Engineer: The target is a DUF1127 domain-containing protein from Rhodobacterales: MTLSNILHVPFAENRFDAFRQEMRARYGAWKVYRQTRDELGALSDRELNDLGLHRSGIRAVALEAAYGN

The starting binder is an antibody Fv: VH: EVQLVESGGGLVQPGGSLRLSCAASGFTFSDYEMNWVRQAPGKGLEWVGEIGNKAHRYTTHYAESVKGRFTISRDDSKNSLYLQMNSLKTEDTAVYYCARQPPEPAPPGVTLDNAMPWGQGTTVTVSS VL: DIVMTQTPLSLSVTPGQPASISCKSSQSIKNYPSGTSLNWVLQKPGQSPQRLIYEISKRDSGVPDRFSGSGSGTDFTLKISRVEAEDVGVYYCMQDWGGWTFGQGTKLEIK

Predicted structure:
């Protein structure tokens, strides 16, 4: 940190940019989780069954959609 | 300090009914999904079922061994979780634990209580 | 349904020696940030279960660093680098996907 600040700002900026990109990716994944959970949660039990799902499995499916790749 | 305290266990005859309670304190109970787990004498842990929070519309899910006989419910205003057990069988004899599901994912920057606290258990004996 | 198989089912260890417990699942275990991955739970004699490890390798608060978890896919391991008397109890691997699934348990004793 100190040496980086004295000699060369780009190293500190690269770590800060990587931190920002990581946070943006985490926020994006969380949005996918939330949207998937809410969209599936709004379906009727019949609609879920038509998709091969049960209401108790919504959390797992939303986690897969958000974090599975 | 997070606490979960089960109560309502006892001796009951086959075919009988019993209602267990789990009193929660030290955390915002309404934010968490909850589980029941049981342990028959000398045996391992067996999941009984779960109940979602408001975001999951309080939906329940049960192990096949208890489906149709057991009902999980909660009262968020009383910080309490319940297990109604009907048509009890000798194989339902166990110590019953309540346990808190770890929280769902939150946005970055939100601190989550990731602990999985368990209660002390309450004993149910189903015997003639 | 996912079946979780532990080996050994019983383990007797001299204090200060290492211990290793294997858990194999019938299906690949997915590792997600929400704890839907492979967990390890300890039940000490006369006590309630307590989680030790979540997300395959992350220790819960207060768990000594002599406990470590590893693995991927269908094969997972809990290691205790130096067993102490307080480590006695039954260790379960546990998976959280559409409900909780436990292994049969591994009883750890001091010889």
């Amino acid at each position: 940190m100190t040496l980086s600040n004295i000699l060369h700002v780009p190293f500190a900026e690269n770590r800060f940019d990587a931190f920002r990109q990581e946070m943006r990716a985490r926020y994006g994944a969380w949005k996918v989780y939330r949207q998937t959970r809410d969209e599936l949660g709004a379906l009727s039990d019949r609609e879920l069954n038509d998709l091969g799902l049960h209401r108790s499995g919504i959390r797992a499916v939303a986690l897969e959609a958000a974090y599975g790749n | 300090e997070v606490q979960l305290v089960e109560s309502g266990g006892g001796l009951v005859q086959p075919g009988g009914s019993l209602r267990l309670s789990c009193a929660a304190s030290g955390f915002t109970f309404s934010d968490y999904e909850m589980n029941w787990v049981r342990q028959a004498p000398g045996k391992g842990l067996e999941w009984v079922g779960e109940i979602g929070n408001k975001a999951h519309r309080y939906t329940t899910h049960y192990a096949e061994s208890v489906k149709g006989r057991f009902t999980i419910s909660r009262d968020d205003s009383k910080n309490s979780l319940y297990l109604q057990m009907n048509s009890l069988k000798t194989e339902d004899t166990a110590v019953y634990y309540c346990a808190r599901q770890p929280p769902e994912p939150a946005p970055p920057g939100v601190t989550l209580d990731n602990a999985m606290p368990w209660g002390q258990g309450t004993t149910v004996t189903v015997s003639s | 349904d996912i079946v979780m198989t532990q080996t050994p089912l019983s383990l007797s260890v001299t204090p200060g020696q290492p211990a290793s417990i294997s858990c194999k699942s019938s299906q690949s275990i997915k590792n997600y940030p929400s704890g839907t991955s492979l967990n390890w739970v300890l039940q000490k004699p006369g006590q309630s279960p307590q989680r030790l490890i979540y997300e395959i390798s992350k220790r819960d608060s207060g768990v000594p660093d002599r406990f470590s978890g590893s693995g991927s896919g269908t094969d997972f391991t809990l290691k205790i680098s130096r067993v102490e008397a307080e480590d006695v109890g039954v260790y379960y691997c546990m998976q959280d996907w559409g409900g909780w699934t436990f292994g049969q348990g591994t009883k750890l004793e001091i010889k």

Where do they meet?

Analyst: On a mostly helical surface. The heavy-chain CDR3 lies against the target's aromatic Tyr27, Trp30, Tyr33 and Tyr67. Other heavy-chain residues meet target Arg37, Arg55, Ser56 and Arg59, while the light chain covers target Ala60, Leu63 and Glu64. Numbering is sequential along each chain. All structures and binding effects here are computed, not measured.

Engineer: What happens to binding with heavy-chain A106P?

Analyst: It likely goes down. The alanine only grazes target Trp30, and with proline no reliable binding pose emerges. A fourth consecutive proline may restrict the loop's shape too much.

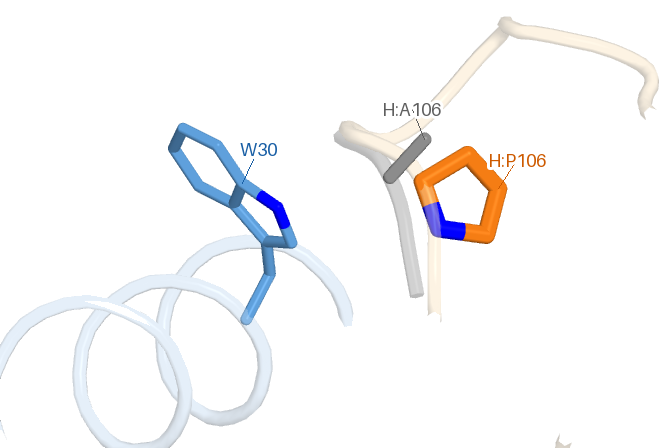
Heavy-chain A106P beside target Trp30, with the old side chain gray, the new one orange and target residues blue. Only one of the repeated predictions is pictured each time, with dashes for its possible hydrogen bonds; the description keeps to bonds found in a majority of the models.

Engineer: What would you expect light-chain Y32Q to do to binding, if anything?

Analyst: Probably nothing, so the parent stays. This CDR1 tyrosine rests against target Leu63, Glu64 and Tyr67 and hydrogen-bonds to Glu64. Glutamine keeps only the packing against Glu64, while heavy-chain Arg57 gains packing against target Gly41. The ring appears dispensable.

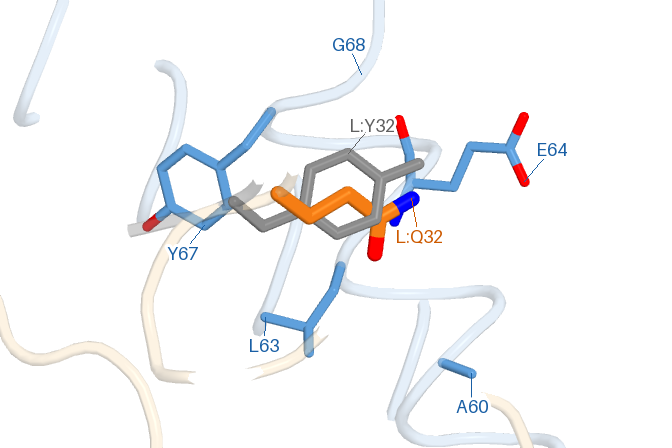
Light-chain Y32Q with target Leu63, Glu64 and Tyr67.

Engineer: What would you expect if heavy-chain P105R were applied?

Analyst: Weaker binding, likely. This CDR3 proline nestles among target Tyr33, Leu63 and Tyr67, and its backbone hydrogen-bonds to Trp30. The arginine candidate cannot be placed with confidence, perhaps because a long, charged side chain suits that hydrophobic patch poorly.

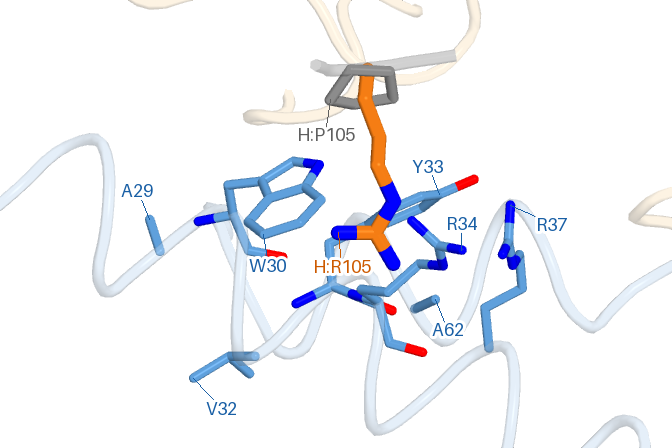
Heavy-chain P105R laid onto the parent's pose, near target Trp30, Tyr33 and Arg37.

Engineer: Assume heavy-chain R57H is introduced. Is binding predicted to drop?

Analyst: No, it's predicted to stay level. Both CDR2 residues hydrogen-bond to the backbone of target Gly41. Histidine removes a like charge near target Arg55, and heavy-chain His56 picks up target Arg59, but there is no net benefit, so arginine stays.

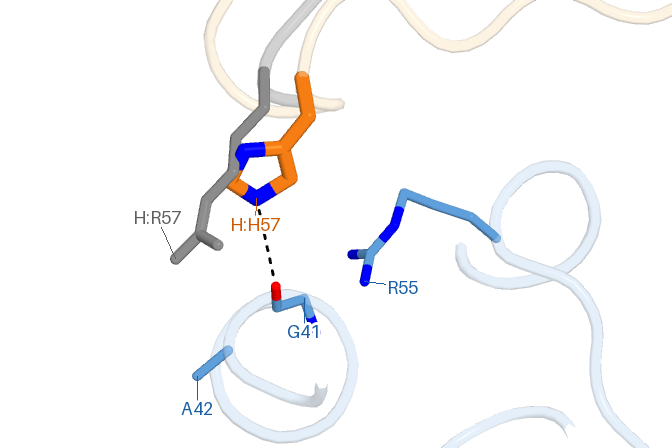
Heavy-chain R57H with target Gly41, Ala42 and Arg55.

Engineer: Would light-chain Y32K be worth keeping?

Analyst: No, predicted binding declines. Tyrosine's contacts with target Leu63, Glu64 and Tyr67 give way to an uncertain pose. Since glutamine is tolerated, losing the ring is unlikely to be the cause. Lysine's charge may fit badly here, despite the acidic Glu64.

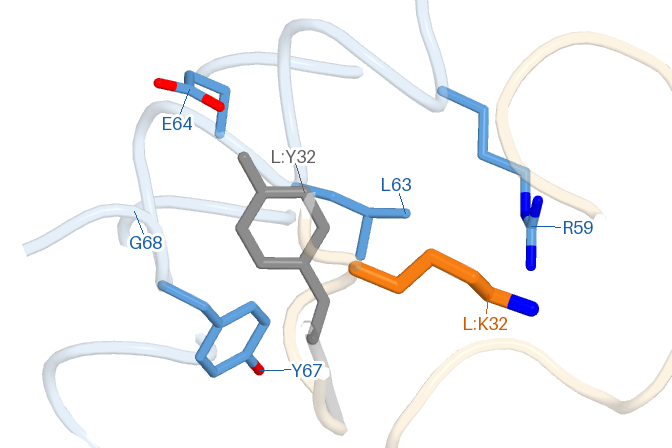
Light-chain Y32K laid onto the parent's pose, near target Leu63, Glu64 and Tyr67.

Engineer: What happens to binding in the heavy-chain P105E candidate?

Analyst: It likely falls. No dependable arrangement replaces proline's fit against target Tyr33, Leu63 and Tyr67. Both charges now fare poorly, suggesting that the sign of the charge is not the issue.

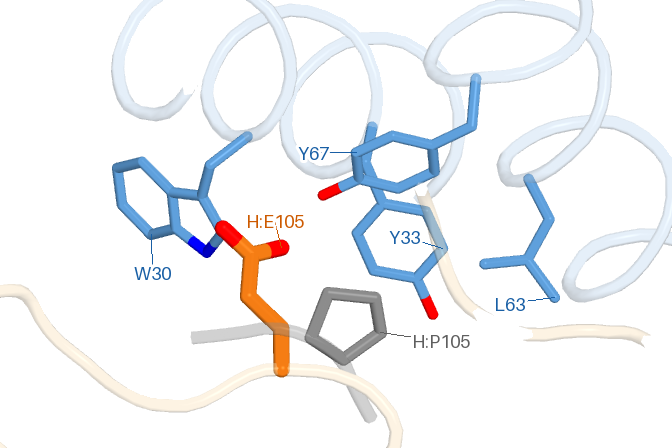
Heavy-chain P105E laid onto the parent's pose, with target Trp30, Tyr33, Leu63 and Tyr67.

Engineer: What should heavy-chain P107V do to binding strength?

Analyst: Probably weaken it. This CDR3 proline lies against target Tyr27 and Trp30, and valine leaves the pose in doubt. Valine is also nonpolar, so proline's ring shape or backbone constraint may be what matters.

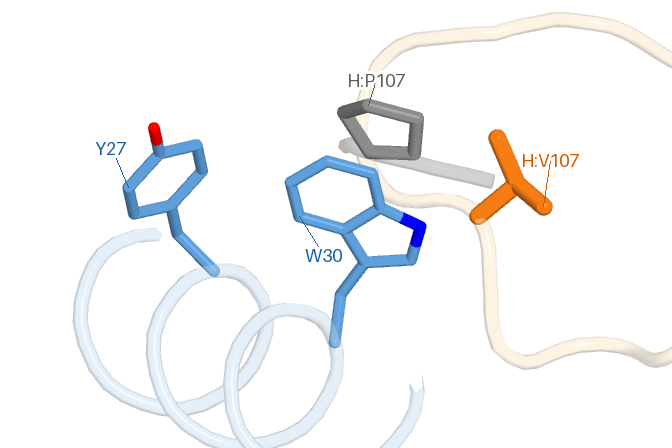
Heavy-chain P107V with target Tyr27 and Trp30.

Engineer: What would you expect from heavy-chain P105V?

Analyst: Expect weaker binding. Valine could in principle suit target Tyr33, Leu63 and Tyr67, which proline contacts, yet no convincing complex forms. Charge alone therefore seems unable to explain this position's sensitivity.

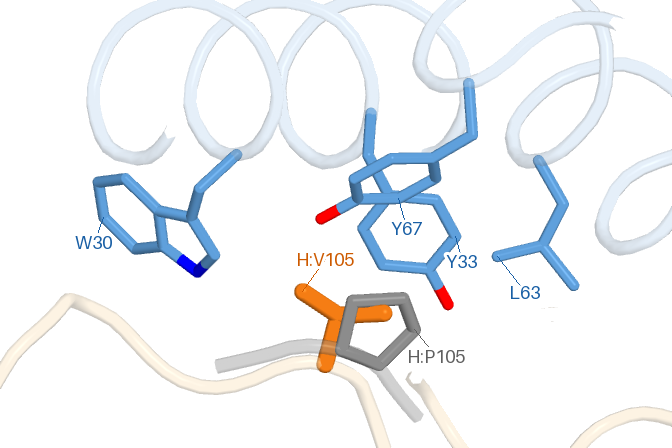
Heavy-chain P105V with target Trp30, Tyr33, Leu63 and Tyr67.

Engineer: Suppose heavy-chain P102L goes in. Does predicted binding drop?

Analyst: No, it should stay level. This CDR3 proline has no steady target contact, and leucine just brushes target Arg59. That arginine trades a salt bridge with light-chain Asp96 for one with heavy-chain Glu104, while heavy-chain His56 and Arg57 add packing. The reshuffle brings no advantage, and the parent stands.

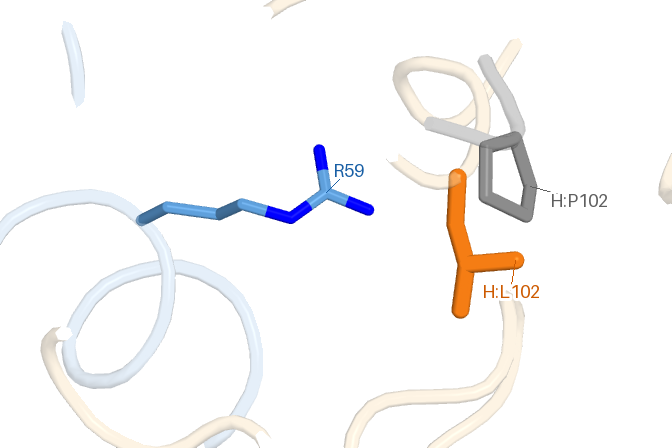
Heavy-chain P102L beside target Arg59.

Engineer: Would heavy-chain P105L be worth adopting?

Analyst: No, modelled binding declines. Even this larger hydrophobic residue gives no trustworthy pose in place of proline's packing and backbone bond to target Trp30. With arginine, glutamate and valine also worse, I infer that proline shapes the loop to fit.

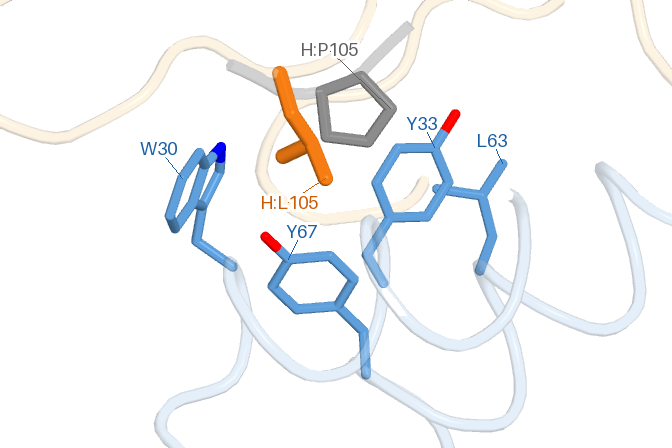
Heavy-chain P105L with target Trp30, Tyr33, Leu63 and Tyr67.

Engineer: What happens to binding with heavy-chain E33W?

Analyst: It likely goes up a great deal, and this candidate becomes the parent. The CDR1 glutamate forms a salt bridge with target Arg59, whereas tryptophan presses against both Ser56 and Arg59. Heavy-chain His56 also gains contact with Arg59, and heavy-chain Thr59 now meets Ser56 and hydrogen-bonds to its backbone. Light-chain Asp96 loses its bridge to Arg59.

Arginine's flat charged group can lie favorably against an aromatic ring, so broad packing plausibly outweighs the lost charge pairs.

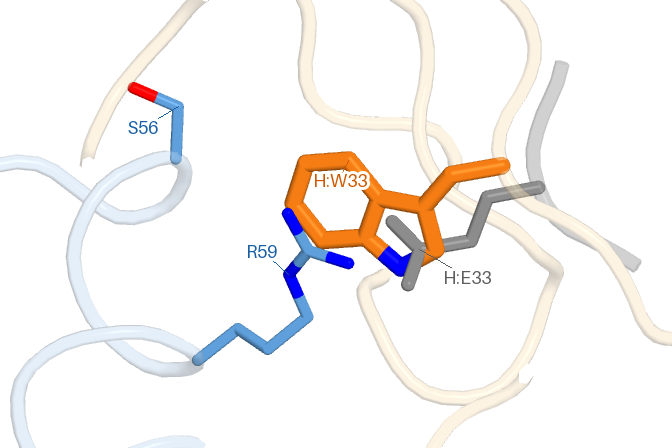
Heavy-chain E33W with target Ser56 and Arg59.

Engineer: On that parent, what would you expect heavy-chain T59E to do to binding?

Analyst: Probably weaken it sharply. This CDR2 threonine sits against target Arg55 and Ser56 and bonds to the Ser56 backbone. With glutamate, the pose becomes unreliable. The longer, charged side chain may disrupt a close fit, even with Arg55 available as a partner.

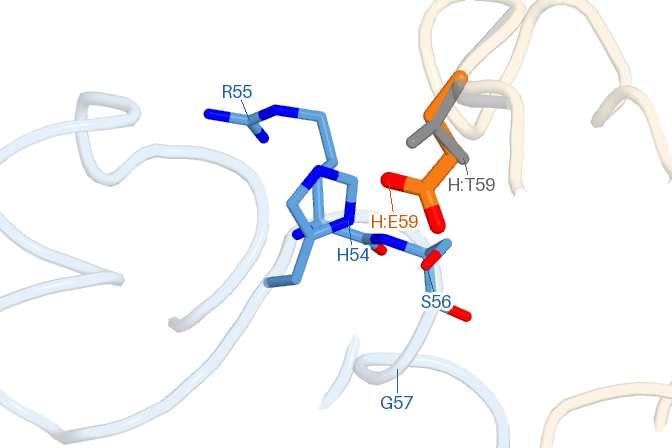
Heavy-chain T59E laid onto the parent's pose, near target His54, Arg55 and Ser56.

Engineer: What would you expect if light-chain K30N were applied?

Analyst: Expect roughly unchanged binding, so lysine stays. Its salt bridge from CDR1 to target Glu64 dwindles to a faint touch with asparagine. That bridge seems to contribute little.

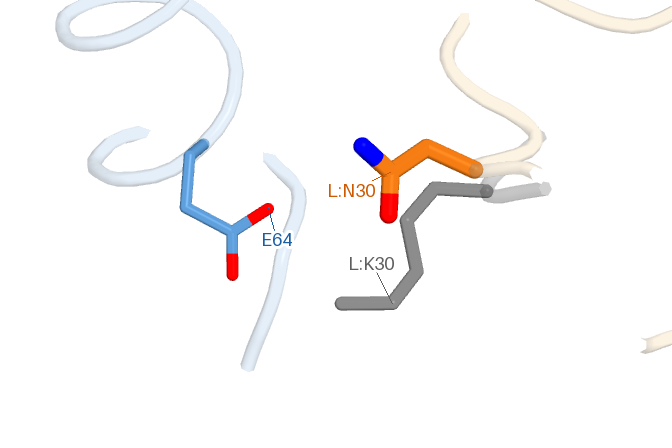
Light-chain K30N beside target Glu64.

Engineer: Assume heavy-chain Q101E is introduced. Is binding predicted to drop?

Analyst: No, it's predicted to hold steady, and the swap is not kept. The CDR3 glutamine leans on target Arg59, and glutamate makes that a salt bridge. The cost of stripping water from the new charge may cancel the attraction.

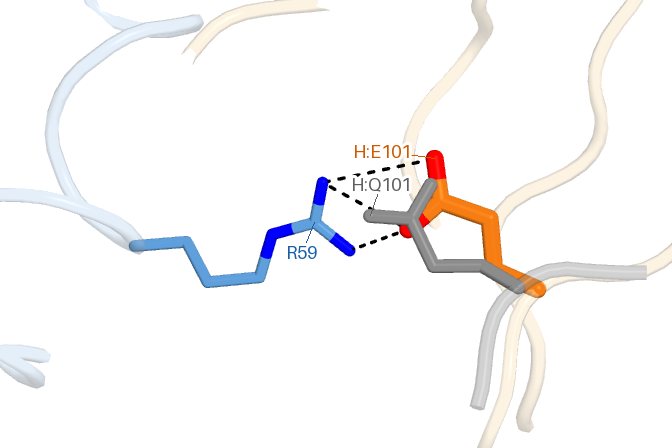
Heavy-chain Q101E beside target Arg59.

Engineer: Would light-chain W97I be worth keeping?

Analyst: Yes, predicted binding improves, making this the parent. The CDR3 tryptophan contacts target Ala60 and Glu64, whereas isoleucine only skims Ala60. Meanwhile, light-chain Lys30 gains a hydrogen bond to the backbone of target Gly68. Less bulk may let the light chain settle better, though the contacts alone do not establish that.

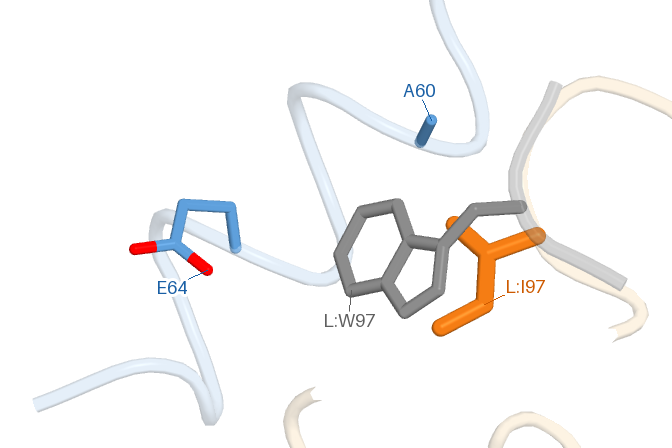
Light-chain W97I with target Ala60 and Glu64.

Engineer: What happens to binding in the light-chain Y32F candidate?

Analyst: It likely stays put, and tyrosine remains. Phenylalanine preserves the packing against target Leu63, Glu64 and Tyr67 but loses the hydrogen bond to Glu64. As with glutamine, that bond looks expendable.

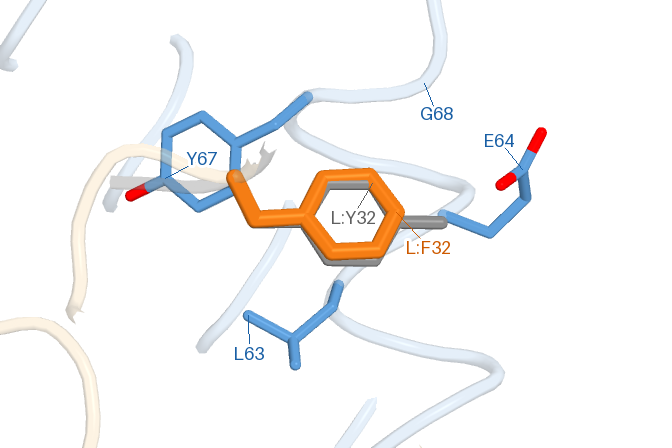
Light-chain Y32F with target Leu63, Glu64 and Tyr67.

Engineer: What would you expect light-chain G98R to do to binding?

Analyst: Probably strengthen it, so the swap is kept. The CDR3 glycine hardly reaches target Ala60, while arginine rests against it. No salt bridge appears for the new side chain, so added packing is a likelier explanation than charge.

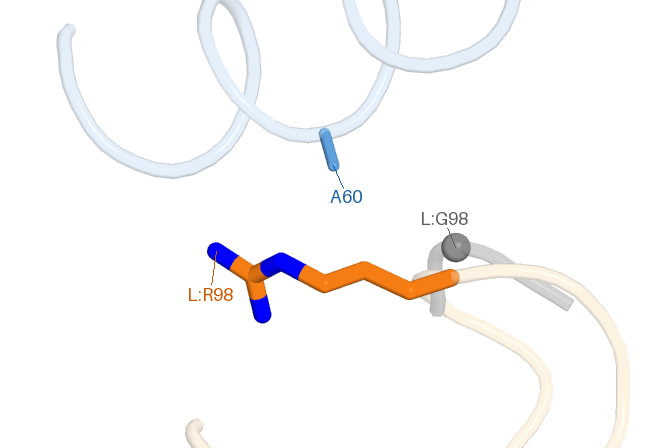
Light-chain G98R beside target Ala60.

Engineer: Which candidate ranks highest overall?

Analyst: The one carrying heavy-chain E33W with light-chain W97I and G98R. Its interface is confidently modelled, and its predicted binding is far better than the start's. Its sequence is: VH: EVQLVESGGGLVQPGGSLRLSCAASGFTFSDYWMNWVRQAPGKGLEWVGEIGNKAHRYTTHYAESVKGRFTISRDDSKNSLYLQMNSLKTEDTAVYYCARQPPEPAPPGVTLDNAMPWGQGTTVTVSS VL: DIVMTQTPLSLSVTPGQPASISCKSSQSIKNYPSGTSLNWVLQKPGQSPQRLIYEISKRDSGVPDRFSGSGSGTDFTLKISRVEAEDVGVYYCMQDIRGWTFGQGTKLEIK

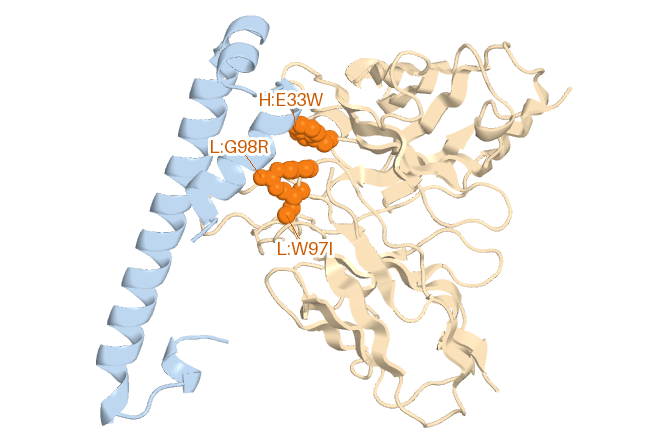
The whole final complex, with the target pale blue, the binder pale orange and side chains that differ from the start as orange spheres.

Engineer: What does this target want from a binder?

Analyst: The predictions favor prolines at heavy-chain 105 and 107 against the target's aromatic patch, with alanine between them. They favor tryptophan at heavy-chain 33 over target Ser56 and Arg59, supported by the small, polar heavy-chain Thr59. Near target Ala60, they prefer isoleucine to tryptophan at light-chain 97, and arginine to glycine at light-chain 98. Light-chain 32 accepts tyrosine, phenylalanine or glutamine.

They disfavor lysine at light-chain 32, glutamate at heavy-chain 59, an extra proline at heavy-chain 106, and replacing either proline beside it. Across these swaps, modelled binding appears to depend more on close fit than on extra salt bridges.